# A nanobody against a Methyloceanibacter DUF3617 family protein

The starting design was a 118-residue nanobody that met its target, a DUF3617 family protein from Methyloceanibacter, with all three CDR loops and part of its framework. All structures and binding outcomes here were computed, and none was checked by experiment.

Target: MRHLLFGAALCTALLSAAPLHAAIDAVPSRKPGYWEITTVAPVSGMTKIKVCIGEDDDIVRPEGGDCTEPKLTPLNEGVIVDVVCTTKEGKQTISTTFTGDFDTRYHAILKTTFDPPLGAISHMGVNIDGKYLGPDCP

Starting binder: QVKLEESGGGLVQAGGSLRLSCAASGRTSSINSMGWFRQTPGKERELVAAIKWRSGSTHYADSVKGRFTISRDNAKSTVYLQMNSLKPEDTAVYYCAAAFWDLIFLYWGPGTQVTVSS

Co-folded model of the target and the binder:
Amino acid sequence: MRHLLFGAALCTALLSAAPLHAAIDAVPSRKPGYWEITTVAPVSGMTKIKVCIGEDDDIVRPEGGDCTEPKLTPLNEGVIVDVVCTTKEGKQTISTTFTGDFDTRYHAILKTTFDPPLGAISHMGVNIDGKYLGPDCP
Amino acid sequence: QVKLEESGGGLVQAGGSLRLSCAASGRTSSINSMGWFRQTPGKERELVAAIKWRSGSTHYADSVKGRFTISRDNAKSTVYLQMNSLKPEDTAVYYCAAAFWDLIFLYWGPGTQVTVSS
Repeated sequence: MRHLLFGAALCTALLSAAPLHAAIDAVPSRKPGYWEITTVAPVSGMTKIKVCIGEDDDIVRPEGGDCTEPKLTPLNEGVIVDVVCTTKEGKQTISTTFTGDFDTRYHAILKTTFDPPLGAISHMGVNIDGKYLGPDCP
Repeated sequence: QVKLEESGGGLVQAGGSLRLSCAASGRTSSINSMGWFRQTPGKERELVAAIKWRSGSTHYADSVKGRFTISRDNAKSTVYLQMNSLKPEDTAVYYCAAAFWDLIFLYWGPGTQVTVSS
């Protein structure tokens, strides 16, 4: 007795899941070019600088820290970005409220906490104003 | 705390050179960037040069590009400013500063006077 079974081969294409967005894709990105950045902080007072911003800039986290994925909370005209960064010397919690646009002019209110404290400072607020000056960095 | 101490300021003739040093001590592993600012009386402090601590990426003010070089020695927690082809317009108090993210400078040295005579 011969059983002839014709099985149709179903080719199942495995759909690769797209990787999760990198942290920088989830935050505001400044237009590359020349910017004037005004910063107001408790210890330093007002500081005004002109800087060249590139494609790989990271506006919300310290270099060399191990930081969480940014948590985004939308506002009507802005976004809150929360990260937690850990170094060998402690933990830093960073909550930044961004408003404006990142092609011409933005504003940021940055609130950070330090555990353990950074000297006498356990928490701090920083005001940031960014103004686009043009595409060419001198 | 982070403590910053500058050295190397002084009087120099136009066209001359100076090398500034700034040693950081204390809680230095939280430093993201270090830089040099300068201030003349009646003006705001201006950024002269900055260096990202981990990557070594540099930034310069337009007025000093090609004349000044910022560098770092991470093992010594020290940043340097090599100042060449000095002009009378470079006369200022030079401040070392440290930032722990982006360019938000929270720690400052006491400053060192640089005077360039014509």

Numbering runs sequentially along each chain, without an antibody scheme. In CDR1, Arg27 and Ser29 engaged target Glu89, while CDR2 gathered around target Glu63. CDR3 lay against hydrophobic target residues, including Ile49, Leu110 and Phe114, and its Asp102 formed a salt bridge with target Arg30.

## Step 1: Ser29→Asp and Tyr107→Ser

Modelling Ser29→Asp with Tyr107→Ser suggested essentially unchanged binding, so the starting design remained the current lead. Asp29 hydrogen-bonded to the backbone of target Glu89 but brought two negative charges together, and Ser107 lost the tyrosine's packing against target Leu118. New contacts from binder Phe100 and Trp101 may have compensated.

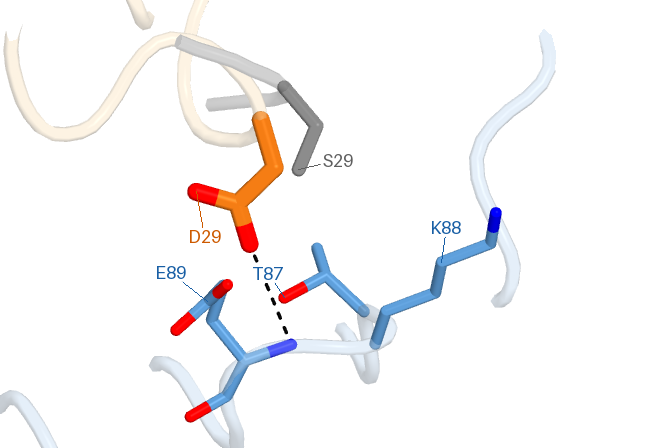
Ser29→Asp, with the old side chain in gray, the new in orange, and target Thr87, Lys88 and Glu89 in blue. Dashes in these pictures mark polar contacts in a single prediction; a bond that most other predictions lack is treated as absent in the text.

## Step 2: His59→Asn and Phe105→His

With His59→Asn and Phe105→His, predicted affinity decreased, and the pair was dropped. His59 had hydrogen-bonded to the backbone of target Lys50, while Phe105 had no consistent partner. The variant could not be placed reliably, so contacts cannot explain the loss.

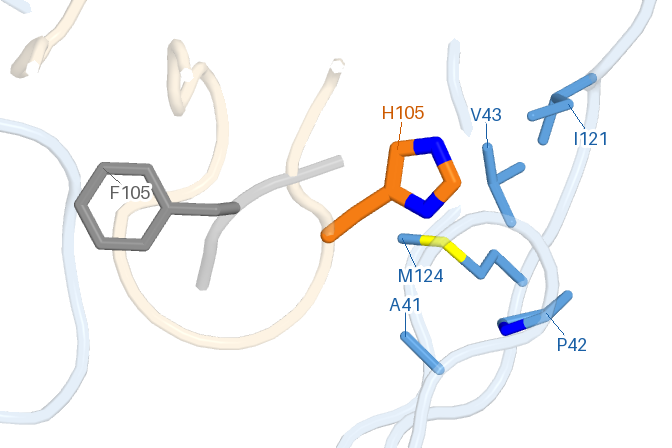
Phe105→His, with the variant laid onto the earlier pose, near target Ala41, Val43 and Met124.

## Step 3: Lys52→Arg and Phe100→Trp

Introducing Lys52→Arg and Phe100→Trp gave no real shift in predicted binding, and neither was kept. Arg52 rested against target Glu63 as the lysine had. Trp100 retained target Phe114 and Met124 and exchanged Leu118 for Leu110 and Thr112, apparently an even trade.

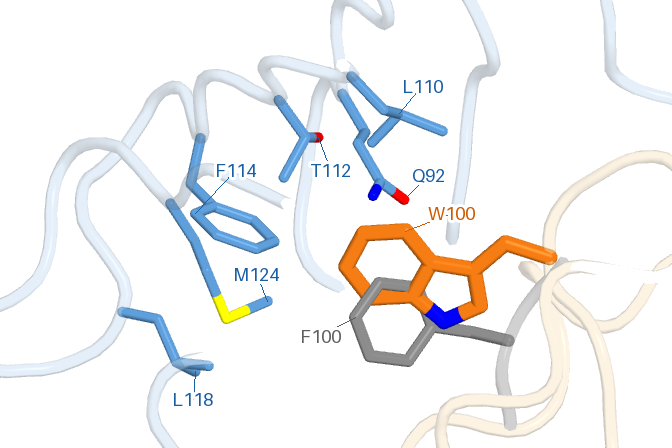
Phe100→Trp among target Leu110, Thr112, Phe114, Leu118 and Met124.

## Step 4: Ser30→Phe

When the binder took on Ser30→Phe, its predicted engagement was enhanced, and this became the current lead. The serine had only grazed target Leu118, whereas the ring packed against target Thr87, Gly90, Lys91 and Gln92. Binder Thr28 and Ser29 also gained hydrogen bonds, so covering this patch probably helped seat the whole loop.

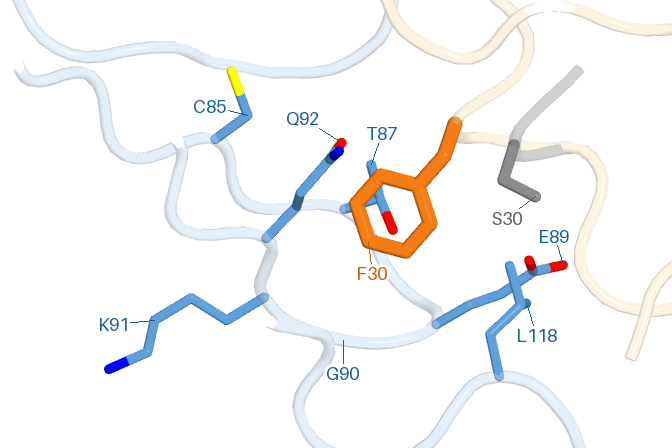
Ser30→Phe beside target Thr87, Gly90, Lys91 and Gln92.

## Step 5: Phe105→Leu

Computed binding strength for Phe105→Leu was lower than for the current lead, so Phe105 stayed. Both side chains merely brushed target Ser44, leucine also Ala41. Contacts shifted elsewhere, including the loss of binder Phe37 against target Thr47, but offered no clear explanation.

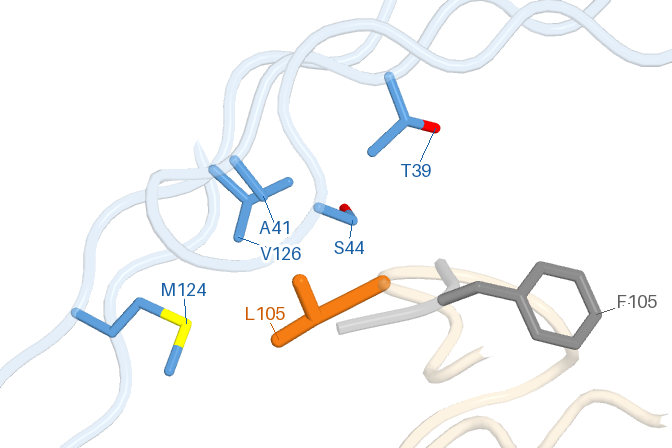
Phe105→Leu near target Thr39, Ala41 and Ser44.

## Step 6: Trp53→Arg

The Trp53→Arg form was predicted to perform on a par with the current lead and was not adopted. Either residue only skimmed target Glu63, and the arginine made no salt bridge, which suggests a peripheral position.

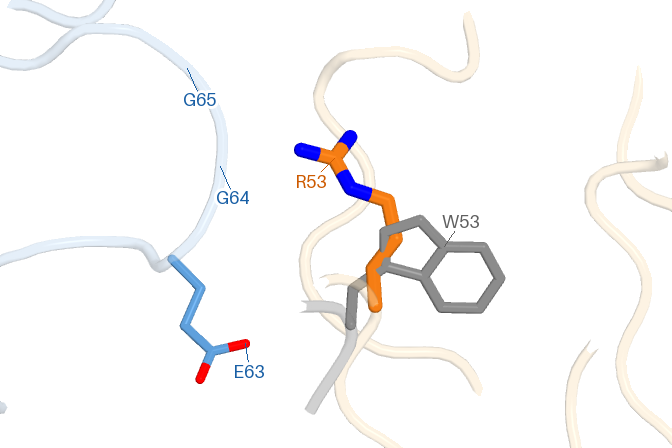
Trp53→Arg near target Glu63, Gly64 and Gly65.

## Step 7: Ser29→Asn and Phe30→Asn

Modelling Ser29→Asn with Phe30→Asn suggested far poorer binding, and both were discarded. Asn29 lost the serine's hydrogen bonds to target Thr87 and Glu89, and the small, polar Asn30 kept none of the ring's packing. Binder Arg27 and Thr28 lost contacts too, so CDR1 seems to have loosened as a unit.

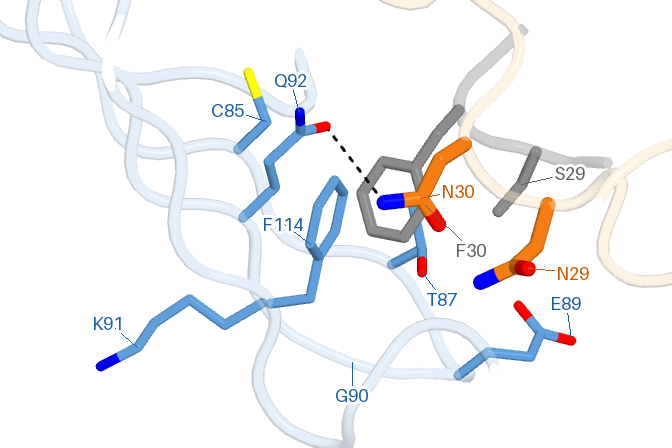
Ser29→Asn and Phe30→Asn opposite target Thr87, Glu89 and Gln92.

## Step 8: Phe30→Trp

With Phe30→Trp, expected affinity stayed put, and Phe30 was retained. The indole covered the same patch and reached target Cys85, while binder Arg27 and Thr28 gave up hydrogen bonds. The site appeared to accept a larger aromatic without rewarding it.

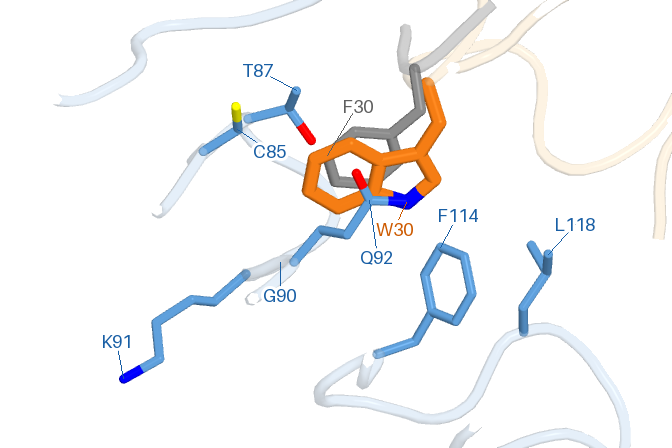
Phe30→Trp beside target Cys85, Thr87, Gly90, Lys91 and Gln92.

## Step 9: Asn32→Val

Introducing Asn32→Val left predicted binding about level, and the current lead stood. Valine kept the packing against target Pro62 but could not hydrogen-bond to the Glu63 backbone. That bond was presumably dispensable or offset by gains elsewhere.

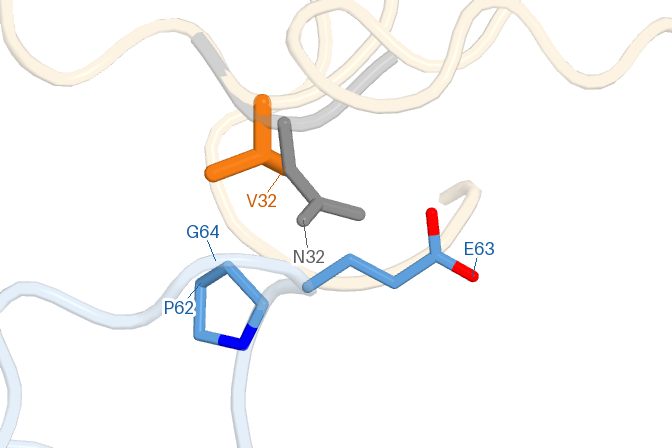
Asn32→Val next to target Pro62, Glu63 and Gly64.

## Step 10: Ser55→Arg and Leu103→Phe

Once the binder took on Ser55→Arg and Leu103→Phe, its modelled engagement improved, and both were carried forward. In CDR2, Ser55 had hydrogen-bonded to target Glu63, while Arg55 formed salt bridges with target Asp56, Asp58 and Glu63. Phe103 lay against target Ile49 and Val51, as leucine had. Charge pairing is a plausible reason, though this step did not separate the substitutions.

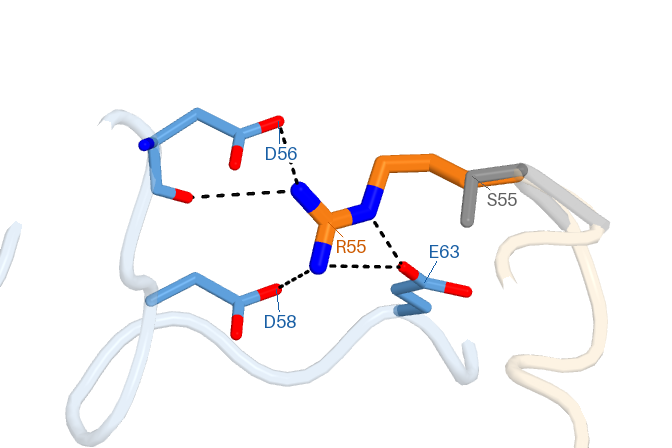
Ser55→Arg with target Asp56, Asp58 and Glu63.

## Step 11: Arg27→Glu and Ile31→Pro

Predicted binding for Arg27→Glu with Ile31→Pro was far weaker than for the current lead, and the pair was rejected. Arg27 had hydrogen-bonded to the target backbone at Glu89, Pro116 and Pro117, whereas Glu27 hardly reached the like-charged Glu89. Ile31 had made little contact, but proline may have strained the loop, since neighbouring Phe30 lost some packing. Either substitution could be responsible.

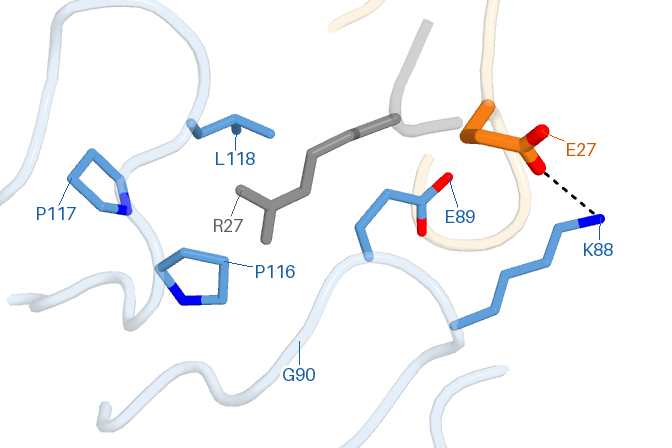
Arg27→Glu near target Glu89, Pro116, Pro117 and Leu118.

## Step 12: Phe30→Ser and Arg55→Ser

The form carrying Phe30→Ser and Arg55→Ser was predicted to perform far worse than the current lead and was set aside. Restoring both serines removed the ring's packing and all of the arginine's salt bridges. Binder Phe103, still present, evidently could not make up for them.

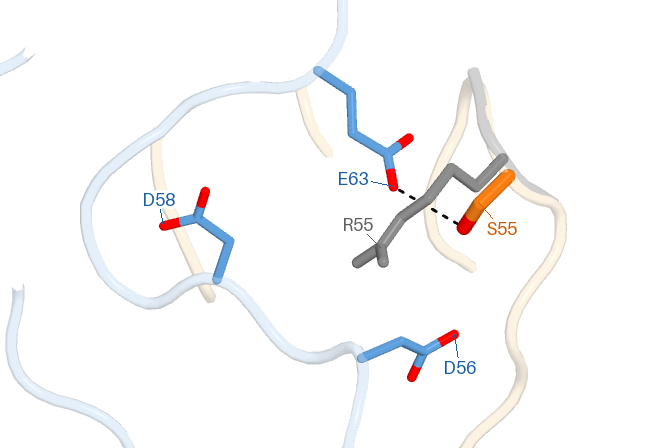
Arg55→Ser opposite target Asp56, Asp58 and Glu63.

## Step 13: Arg55→Ile

Modelling Arg55→Ile suggested poorer binding, so the arginine stayed. Isoleucine still touched target Glu63 but could not pair with it or with Asp56 and Asp58. This single substitution argues that Arg55 contributed through charge and hydrogen bonding, beyond simple packing.

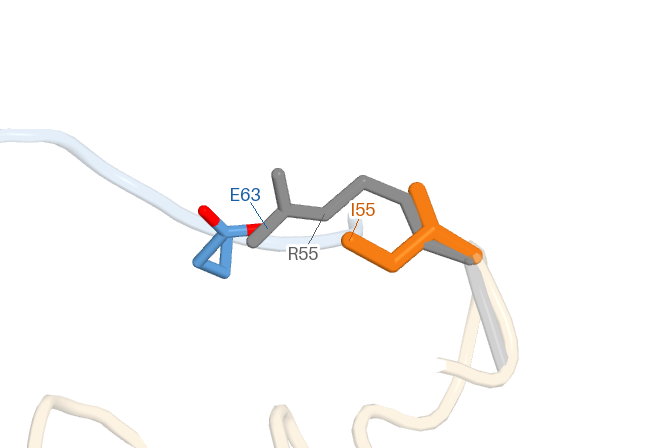
Arg55→Ile beside target Glu63, with the old binder laid onto the new pose.

## Step 14: Asp102→Phe

With Asp102→Phe, predicted affinity fell sharply, and Asp102 was kept. The ring found target Ile59, Leu110 and Ile128, but the salt bridge to target Arg30 vanished, as did binder Trp101's hydrogen bond to the target backbone. Those polar interactions apparently outweighed the added packing, even though Asp102 sat near target Asp58.

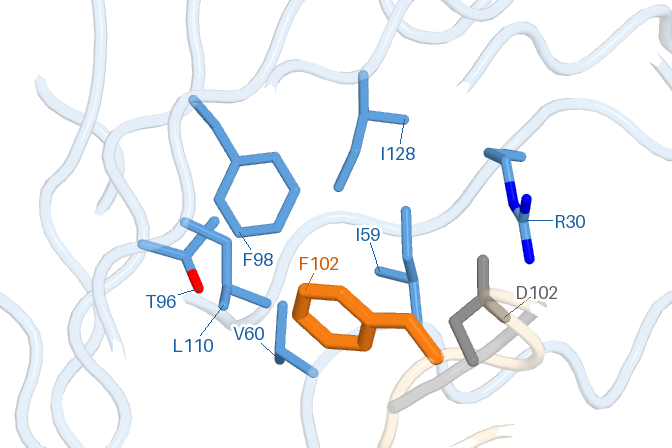
Asp102→Phe among target Arg30, Ile59, Leu110 and Ile128.

## Step 15: Trp101→Tyr

Introducing Trp101→Tyr improved predicted binding, making this the current lead. Tyrosine kept the hydrogen bond to the backbone of target Ile59 and the packing against Ile59, Ile94 and Leu110, while shedding Val60, Pro62 and Val83. The backbone of binder Phe100 gained a hydrogen bond to target Gln92. Perhaps the smaller ring let CDR3 settle better, though the contacts alone do not establish that.

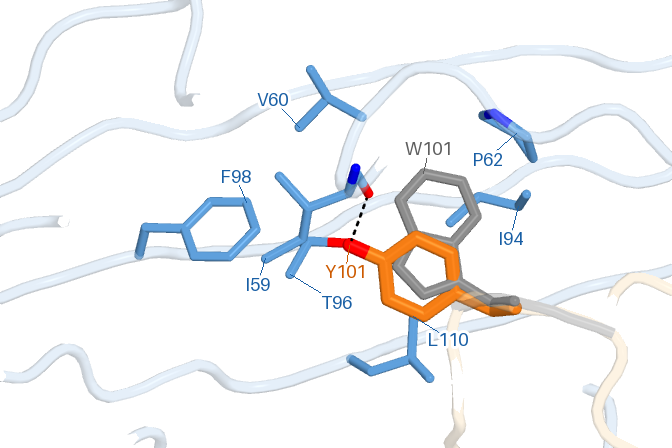
Trp101→Tyr among target Ile59, Pro62, Ile94 and Leu110.

## Step 16: Phe30→Leu

When the binder took on Phe30→Leu, its predicted engagement was impaired, and Phe30 remained. Leucine held target Gln92 and Phe114 but lost Thr87, Gly90 and Lys91, and hydrogen bonds from binder Thr28 and Ser29 went too. The patch seems to prefer a broad aromatic face to a branched aliphatic chain.

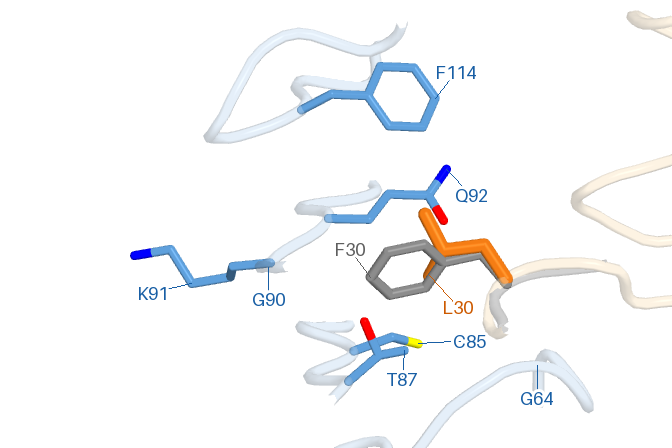
Phe30→Leu near target Thr87, Gly90, Lys91, Gln92 and Phe114.

## The final design and what the target wants

The best design carried Ser30→Phe, Ser55→Arg, Trp101→Tyr and Leu103→Phe. It was predicted to bind far better than the start, with a confidently modelled interface.

Final binder: QVKLEESGGGLVQAGGSLRLSCAASGRTSFINSMGWFRQTPGKERELVAAIKWRRGSTHYADSVKGRFTISRDNAKSTVYLQMNSLKPEDTAVYYCAAAFYDFIFLYWGPGTQVTVSS

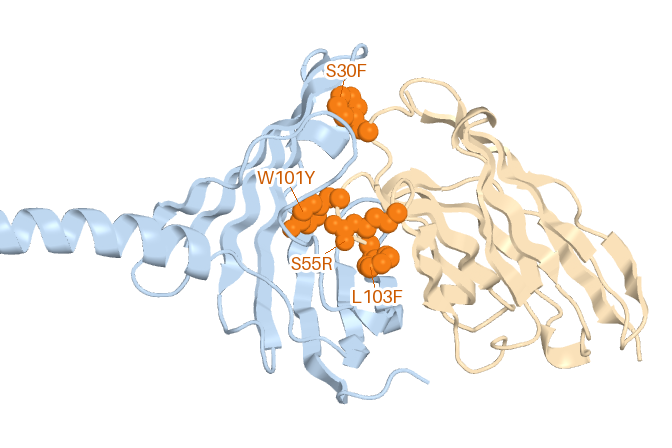
The final complex, with the target pale blue, the binder pale orange, and side chains that differ from the start as orange spheres.

In CDR1, the predictions favor an aromatic at position 30, phenylalanine or tryptophan, against target Thr87 and Gly90 to Gln92. Binder Arg27 and Ser29 supply hydrogen bonds alongside, though neither was varied alone. In CDR2 they favor arginine at 55, facing the target's acidic Asp56, Asp58 and Glu63. In CDR3 they favor tyrosine over tryptophan at 101, aspartate at 102 for target Arg30, and phenylalanine over leucine at 105. Binder Phe103 covers target Ile49 and Val51, but its advantage over leucine was never isolated.

The predictions discourage small or aliphatic residues at binder position 30, combining an acid at 27 with proline at 31, and trading the salt bridges at 55 or 102 for hydrophobic contact.